Tuning a nanobody against an HTH HARE-type domain

Our target was an HTH HARE-type domain-containing protein from Pseudonocardiaceae: MAETLTAQEVAQWMANQVSEHGELYQEDALHLIEKNFGEEFTEQKDNGSWGIASAVLKAFTSLTTETVVWVKGERYWRPREDGDAPGRSQDA

Our starting binder was a 125-residue nanobody: QVQLVESGGGSVQAGGSLRLSCAASGYTSSLIVMGWFRQAPGKEREGVAALITFNGRTYYADSVKGRFTVSLDNAKNTVYLQMNSLKPEDTALYYCAAAEGLRGRSPLEGDDYYWGQGTQVTVSA

The two are predicted to dock like this:
């Protein structure tokens, strides 16, 4: 039986992108996820735009709670650094 | 963009072992699947073993489960196939394969792969 990737595995891929490249922009992640893993890992948001599927984002946040931050103004993830504020979101 | 170079093929008697290696070079940071396919005379190429580069999950054809092991050295971008308890039916040209995507497919069923040139494995009775 053929087996396909899961949302958890796509989240693992996102974590690896951050660790290997030092950054992951949301727009680039969305494009690569759709291209490499398929539309099932994307979803249309209330405003009509496309985004990363909620299941993937939830898994990604859980995997990287202590290791990755979201830079709100610039809309990308990077590794947590000394001096970052507590929590997931950081100001640019 | 990606080059794959296999080594380790050869001839062995049934019951023997061989270890294949495949070094990837070029733009390898985008690869998410690496593995091995084989083609015996008169047959279609079939997936043998593969792995997902970022989490290590492995896939095996039923015919090789328990006998073959696929592994990856990420630092060297090198995928290996350890083949134990070889049978005459394993005789084939073995190809290293790699891919940047896996859109709703098993790693053993892909056809948008980068391919090596192949290394011959011959198992005599």
């Amino acid at each position: 039986m053929a087996e396909t990737l899961t949302a958890q595995e796509v989240a693992q891929w996102m974590a690896n992108q951050v660790s290997e490249h030092g950054e992951l922009y949301q727009e680039d992640a969305l494009h690569l996820i759709e291209k490499n893993f398929g539309e099932e890992f994307t979803e249309q948001k209330d405003n009509g735009s496309w985004g990363i599927a909620s299941a993937v984002l939830k898994a990604f946040t859980s995997l990287t709670t202590e290791t990755v931050v979201w830079v709100k103004g610039e809309r990308y993830w990077r590794p947590r650094e000394d001096g970052d504020a507590p929590g997931r979101s950081q100001d640019a | 963009q990606v080059q794959l170079v296999e080594s380790g093929g050869g001839s062995v008697q049934a019951g023997g072992s061989l270890r294949l290696s495949c070094a990837a070079s070029g733009y390898t940071s985008s690869l998410i699947v690496m593995g091995w396919f084989r083609q015996a005379p008169g047959k279609e190429r079939e997936g043998v073993a593969a792995l997902i580069t970022f989490n290590g999950r492995t896939y095996y054809a039923d015919s090789v489960k328990g006998r073959f092991t696929v592994s990856l050295d990420n630092a060297k971008n090198t995928v290996y196939l350890q083949m134990n308890s070889l049978k005459p039916e394993d005789t084939a040209l073995y190809y290293c394969a790699a891919a940047e995507g896996l859109r709703g497919r098993s790693p053993l069923e892909g056809d948008d792969y980068y391919w090596g040139q192949g290394t011959q494995v011959t198992v005599s009775a």

The site combined target helix residues, including Glu9, Trp13 and Glu34 to Phe37, with loop residues such as Glu3 to Thr6. Every structure and outcome here was computed, and no affinity was measured. Numbering runs sequentially along each chain, without an antibody scheme. Each variant was built on the best design so far, the reference, and compared with it.

We began with p.Val33Ala + p.Arg103Leu + p.Ser106Thr, and the resulting binder was predicted to be tighter than the start. In CDR3, Arg103 had formed a salt bridge with target Glu34 and hydrogen bonds to the backbone of Glu34 and Lys35. Leucine instead lay against target Asn36 and Phe37, which the binder's Phe54 now also reached. Thr106 only grazed the target, and position 33 made no lasting contact. Covering an aromatic ring may have been worth more than a salt bridge, though no mutation was isolated. This became the reference.

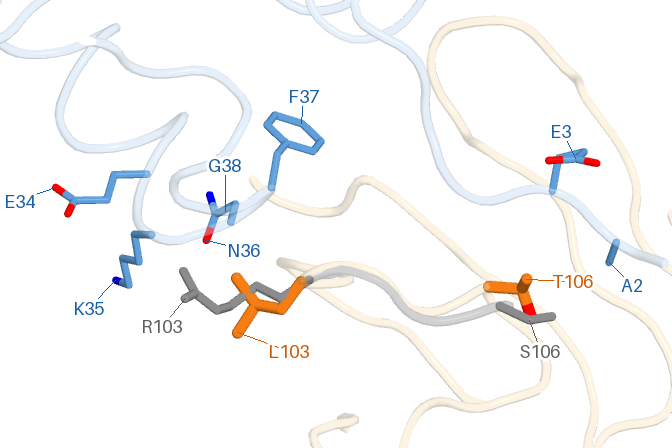
p.Arg103Leu and p.Ser106Thr near target Glu3, Glu34 and Phe37, with old side chains gray, new ones orange and target residues blue. In every panel, a dashed line is a polar contact in that particular model; the discussion ignores those that don't recur across predictions.

The model said p.Asn55Ser + p.Glu100Tyr + p.Arg105Lys weakened the interface. In CDR2, Asn55 had hydrogen-bonded to target Glu9 and Gln12, while the shorter serine kept only Glu9. Neighboring Phe54 lost target Gln12 and Asn16. Positions 100 and 105 stayed peripheral.

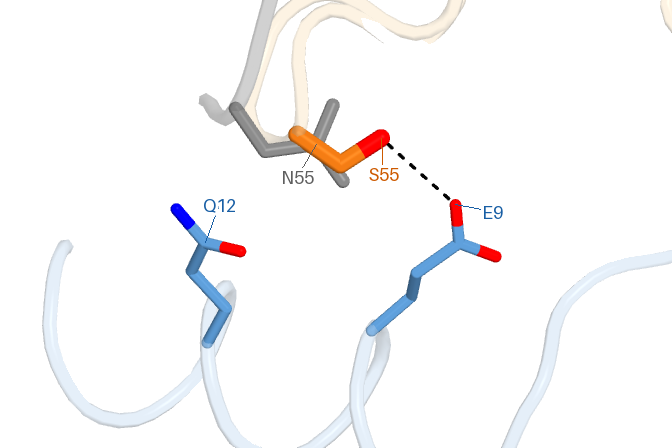
p.Asn55Ser beside target Glu9 and Gln12.

For p.Leu31Ile + p.Asn55Ser + p.Glu100Tyr, the predicted binding outlook was negative. Position 31 stayed off the target. Ser55 and Phe54 lost the same partners as before, although Phe54 gained target Leu5. Suspicion fell on the two shared mutations, without separating them.

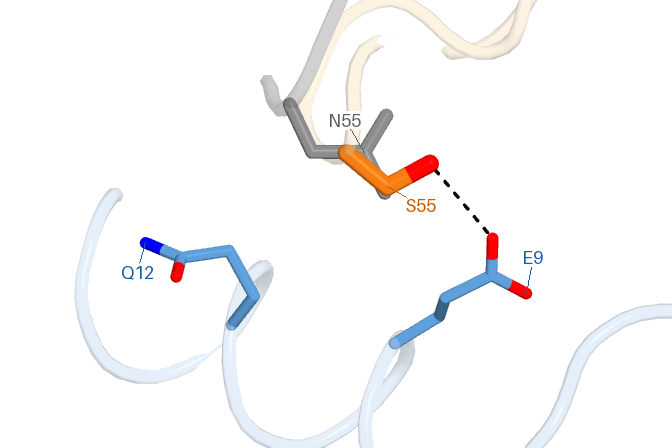
p.Asn55Ser with target Glu9 and Gln12.

Should the binder carry p.Gly101Ala + p.Arg105Lys, its affinity was expected to fall sharply. No reliable complex emerged. The original residues had only brushed target Asn36 and Thr4, so their contacts did not explain this.

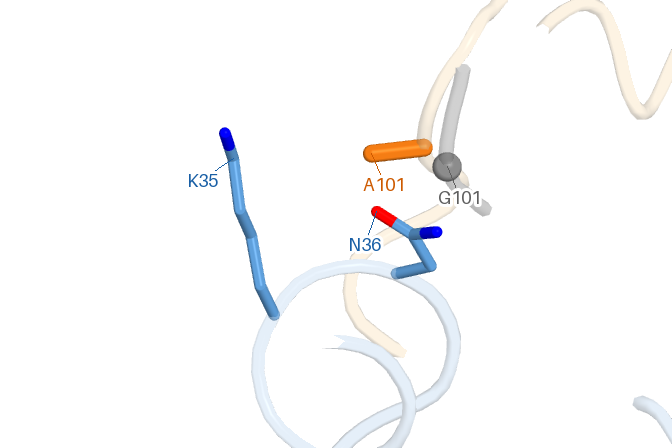
p.Gly101Ala near target Lys35 and Asn36.

With p.Gly101Gln + p.Leu102Tyr + p.Thr106Leu, the predicted binder was far looser, with no dependable placement. Leu102 had rested on target Leu5 while its backbone hydrogen-bonded to that of Asn36. A larger, more polar tyrosine may have disturbed both contacts.

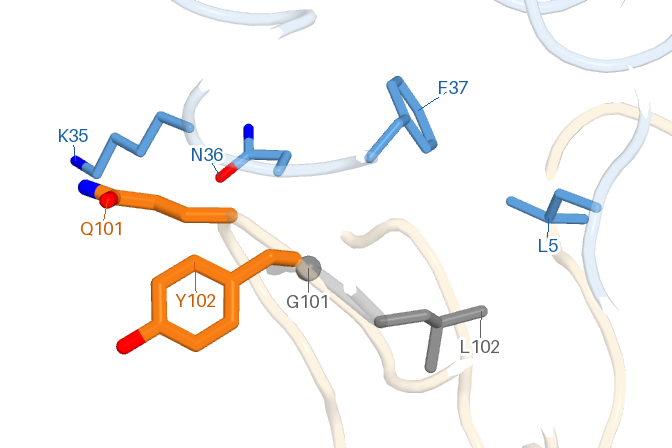
p.Leu102Tyr and p.Gly101Gln, overlaid on the reference pose, near target Leu5 and Asn36.

The model said p.Ser29Arg + p.Tyr59Val + p.Gly101Tyr left the interface about as strong. In CDR1, Arg29 gained a hydrogen bond to target Asn36 but sat against the like-charged Lys35. Val59 touched target Glu3 without tyrosine's hydrogen bond to its backbone. Tyr101 settled against target Asn36, which Leu103 released, and Phe54 lost Gln12 and Asn16. Gains and losses apparently cancelled, and the reference stayed.

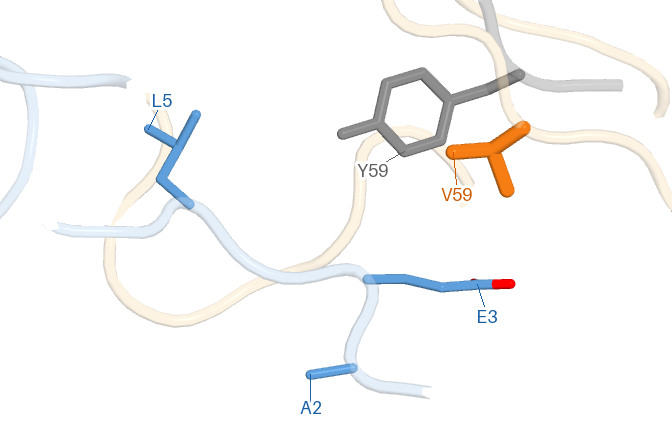
p.Tyr59Val beside target Ala2, Glu3 and Leu5.

The modelled outlook for p.Gly101Arg + p.Leu103Arg + p.Thr106Ser was strongly negative, and the binder found no convincing position. It had given up leucine's contact with target Phe37 and put two positive charges in a loop near target Lys35. Either might have mattered.

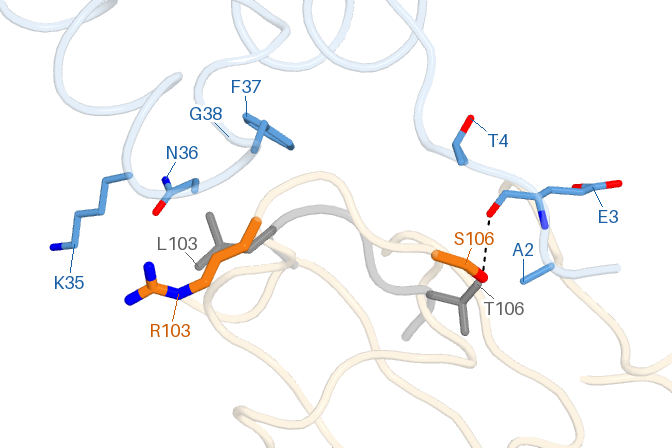
p.Leu103Arg and p.Thr106Ser near target Glu3, Lys35 and Phe37.

On taking p.Asn55Ser + p.Ala99Pro + p.Gly101Ala, the binder's affinity was predicted to rise. Ala101 now sat against target Asn36, which Leu103 released. Pro99 made no steady contact but may have stiffened CDR3. Ser55 held target Glu9, Phe54 traded Gln12 and Asn16 for Leu5, and the binder's Ser30 gained a hydrogen bond to target Glu20. Ser55 and Ala101 had both appeared in poorer variants, so context evidently mattered. All three mutations entered the reference.

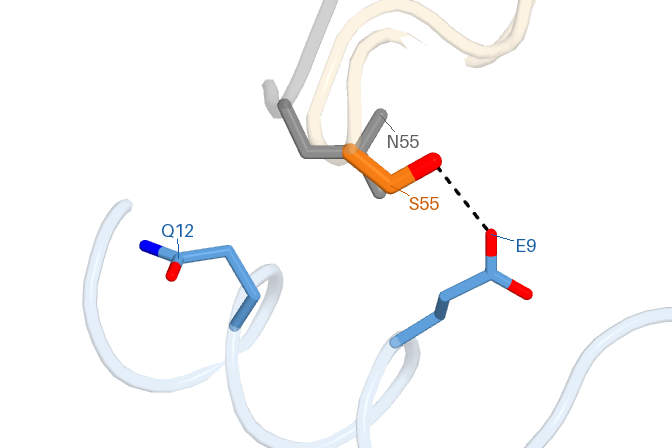
p.Asn55Ser alongside target Glu9 and Gln12.

Next came p.Ser30Met + p.Tyr59Lys, modelled as a far looser binder with no trustworthy pose. It removed the hydroxyl groups from two residues that had hydrogen-bonded to target Glu20 and the Glu3 backbone. A lysine near glutamate did not rescue it.

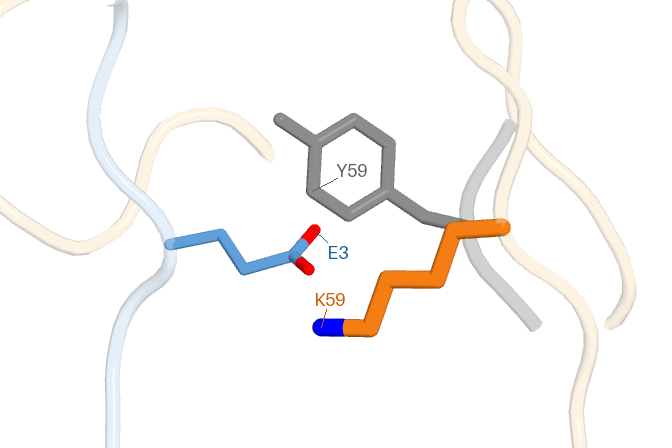
p.Tyr59Lys beside target Glu3.

The model said p.Ala101Gly + p.Leu103Arg + p.Thr106Ser greatly weakened the interface. These were all reversions to the start. Gly101 loosened its contact with target Asn36, and Ser106 left Ala2. Arg103 exchanged target Phe37 for a hydrogen bond to the Glu34 backbone. Close nonpolar contact again seemed to serve this loop better.

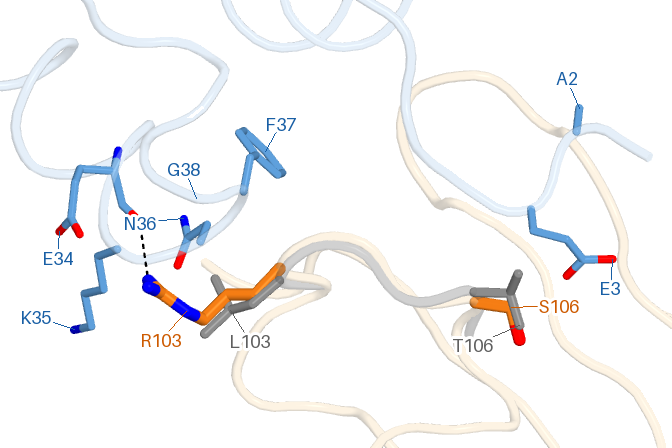
p.Leu103Arg and p.Thr106Ser near target Ala2, Glu34 and Phe37.

For p.Leu102Gln + p.Gly104Arg, the computed outlook was very poor, with no credible complex. Glutamine put a polar amide where leucine had met target Leu5. Gly104 had skimmed target Thr4, Phe37 and Glu40, perhaps leaving little room for arginine.

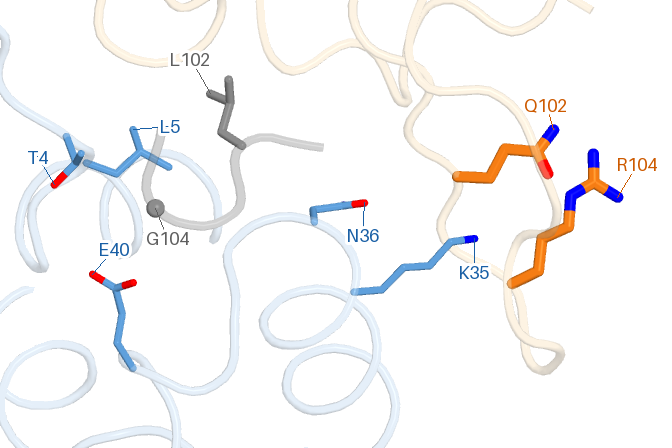
p.Leu102Gln and p.Gly104Arg, overlaid on the reference pose, near target Thr4, Leu5 and Glu40.

Given p.Ile52Met + p.Phe54Met + p.Leu102Phe, affinity was expected to drop steeply, and the binder did not dock reliably. All three original residues had touched target Leu5, and Phe54 also met Glu9, Trp13 and Phe37. The replacements were all hydrophobic, suggesting that shape mattered too.

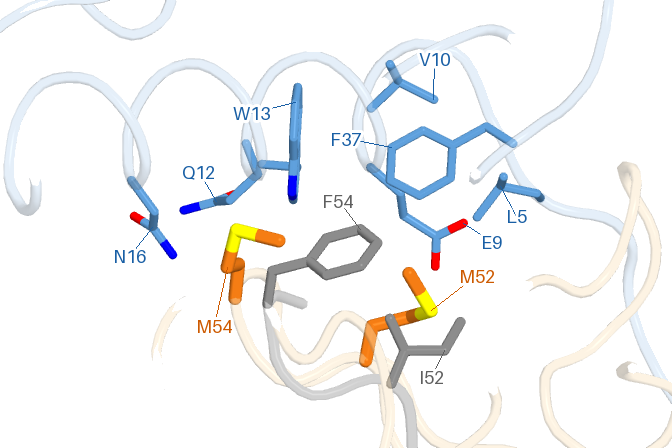
p.Phe54Met and p.Ile52Met near target Leu5, Trp13 and Phe37.

The variant p.Leu102Ile + p.Leu103Ser was predicted to bind far more loosely. Ile102 kept the backbone hydrogen bond to target Asn36 but lost Leu5, and Ser103 only skirted Phe37. The binder's Gly104 even added a backbone hydrogen bond to target Phe37. Backbone pairing apparently could not replace the two leucine side chains.

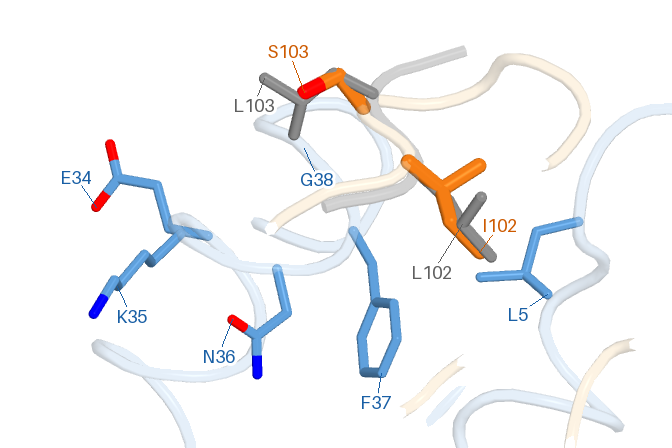
p.Leu103Ser and p.Leu102Ile near target Leu5, Asn36 and Phe37.

The model said p.Ser30Gly + p.Tyr113Phe left the interface's strength essentially intact. Position 113 stayed clear of the target, and Gly30 gave up the hydrogen bond to target Glu20. That bond therefore looked dispensable, and its loss alone was unlikely to explain the Met30 variant. The reference was kept.

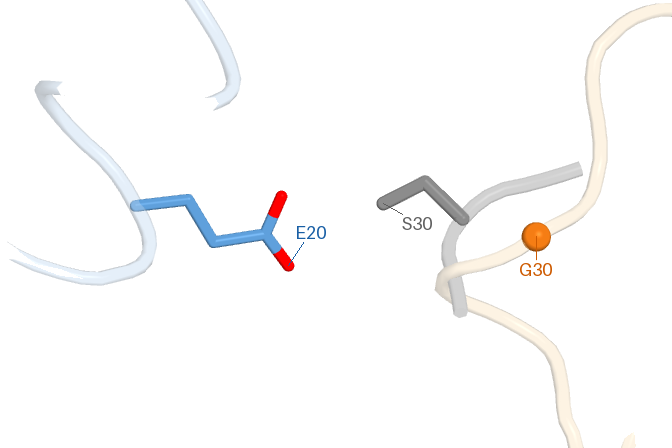
p.Ser30Gly beside target Glu20.

The predicted outlook for p.Ile32Phe + p.Gly104Pro was strongly negative, and no settled pose appeared. Ile32 had lain against target Phe37, where a ring might have crowded it. Proline also restricts a backbone that glycine leaves free.

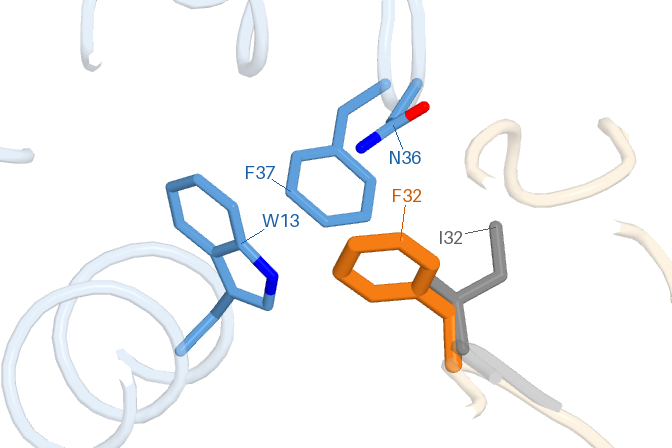
p.Ile32Phe, overlaid on the reference pose, near target Trp13, Asn36 and Phe37.

Should the binder carry p.Phe54Ser + p.Tyr59Gly + p.Leu102Phe, its computed affinity would fall a long way. Its placement was uncertain. It had lost the ring against target Trp13 and Phe37 and the side chain reaching Glu3, and had altered the leucine against Leu5.

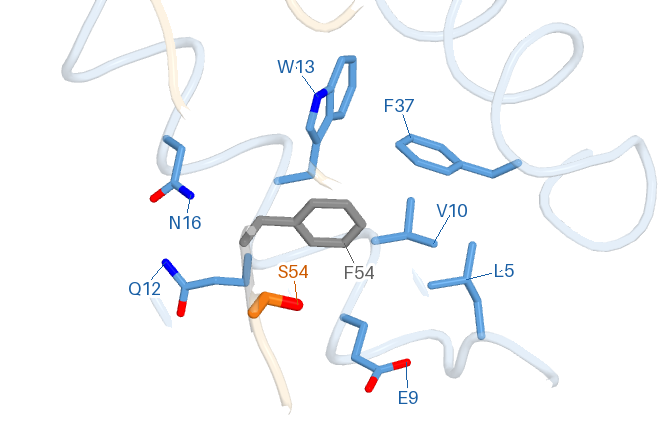
p.Phe54Ser near target Leu5, Trp13 and Phe37.

With p.Ser55Val + p.Leu102Thr + p.Leu103Phe, the modelled binder was far looser and lacked a reliable pose. Valine could not supply serine's hydrogen bond to target Glu9. Threonine may have been too short to reach target Leu5, and phenylalanine too bulky beside Phe37.

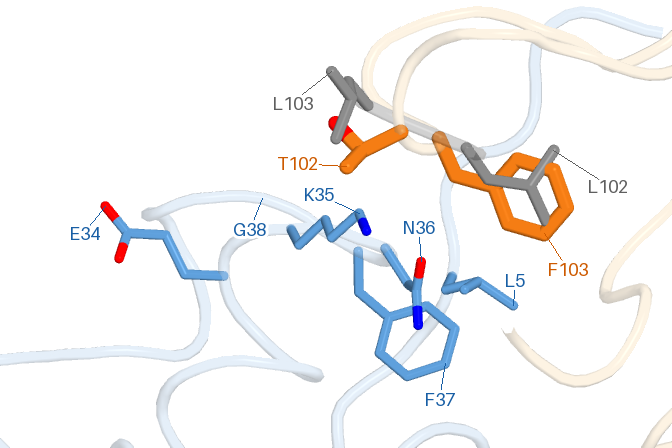
p.Leu102Thr and p.Leu103Phe near target Leu5, Asn36 and Phe37.

The model said p.Arg105Lys + p.Gly110Ala strengthened the interface. Lys105 brushed target Thr4 just as arginine had, and position 110 had no lasting contact, so the contacts offered no explanation. This became the reference. It contained both Ala101 and Lys105, a pair that had fared very badly in an earlier background.

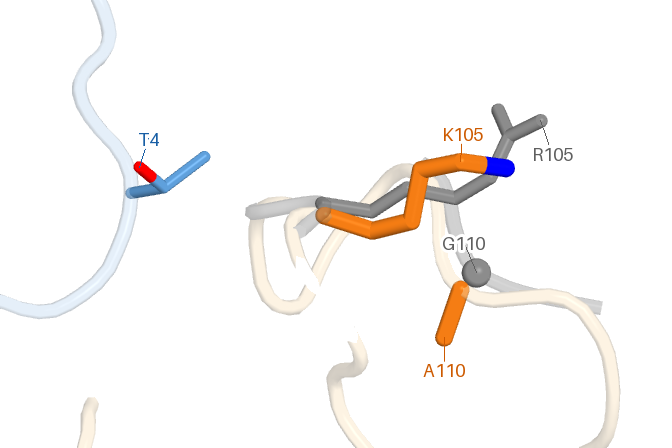
p.Arg105Lys and p.Gly110Ala, with target Thr4.

For p.Phe54Val + p.Lys105Tyr, the predicted outlook was very poor, and no convincing complex formed. Lys105 had been marginal, whereas Phe54 had spanned target Leu5, Glu9, Trp13 and Phe37. Losing that ring seemed the likelier cause.

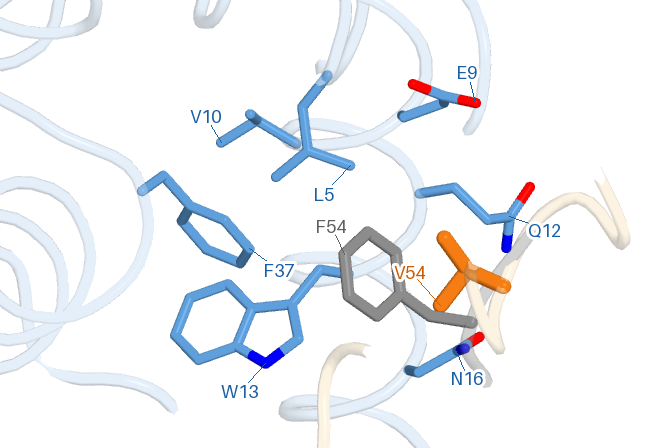
p.Phe54Val near target Leu5, Glu9, Trp13 and Phe37.

The best design overall was therefore the reference that gained Lys105 and Ala110. It also carried Ala33, Ser55, Pro99, Ala101, Leu103 and Thr106, and was predicted to bind far better than the start, with a confidently modelled interface.

Its sequence was: QVQLVESGGGSVQAGGSLRLSCAASGYTSSLIAMGWFRQAPGKEREGVAALITFSGRTYYADSVKGRFTVSLDNAKNTVYLQMNSLKPEDTALYYCAAPEALLGKTPLEADDYYWGQGTQVTVSA

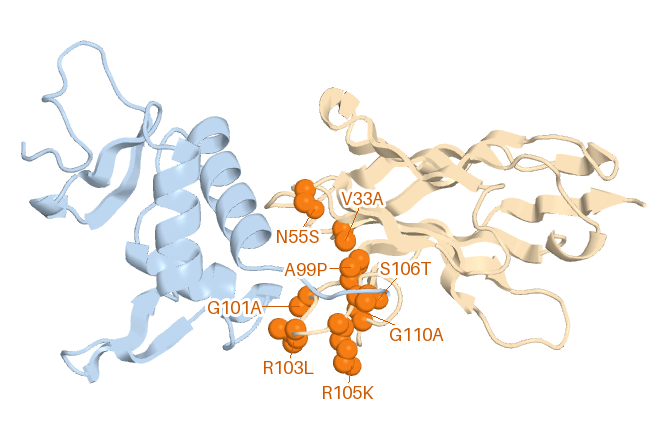
The final complex, with the target pale blue, the binder pale orange and side chains that differ from the start as orange spheres.

So what did this target want? The predictions favored well-fitted hydrophobic side chains over its Leu5, Trp13 and Phe37. On the binder, that meant an aromatic ring at 54, leucines at 102 and 103, and isoleucines at 32 and 52, with the backbone of 102 bonded to target Asn36 and Ala101 resting alongside. Around that core they favored polar partners: Ser55 and Arg57 for target Glu9, and Tyr59 for the Glu3 backbone. Ser30's bond to target Glu20 seemed optional.

The predictions argued against shrinking Phe54, replacing either leucine even with another hydrophobic residue, restoring Arg103, or putting arginine or proline in place of Gly104. Since these mutations always came in combination, they are patterns to test one at a time.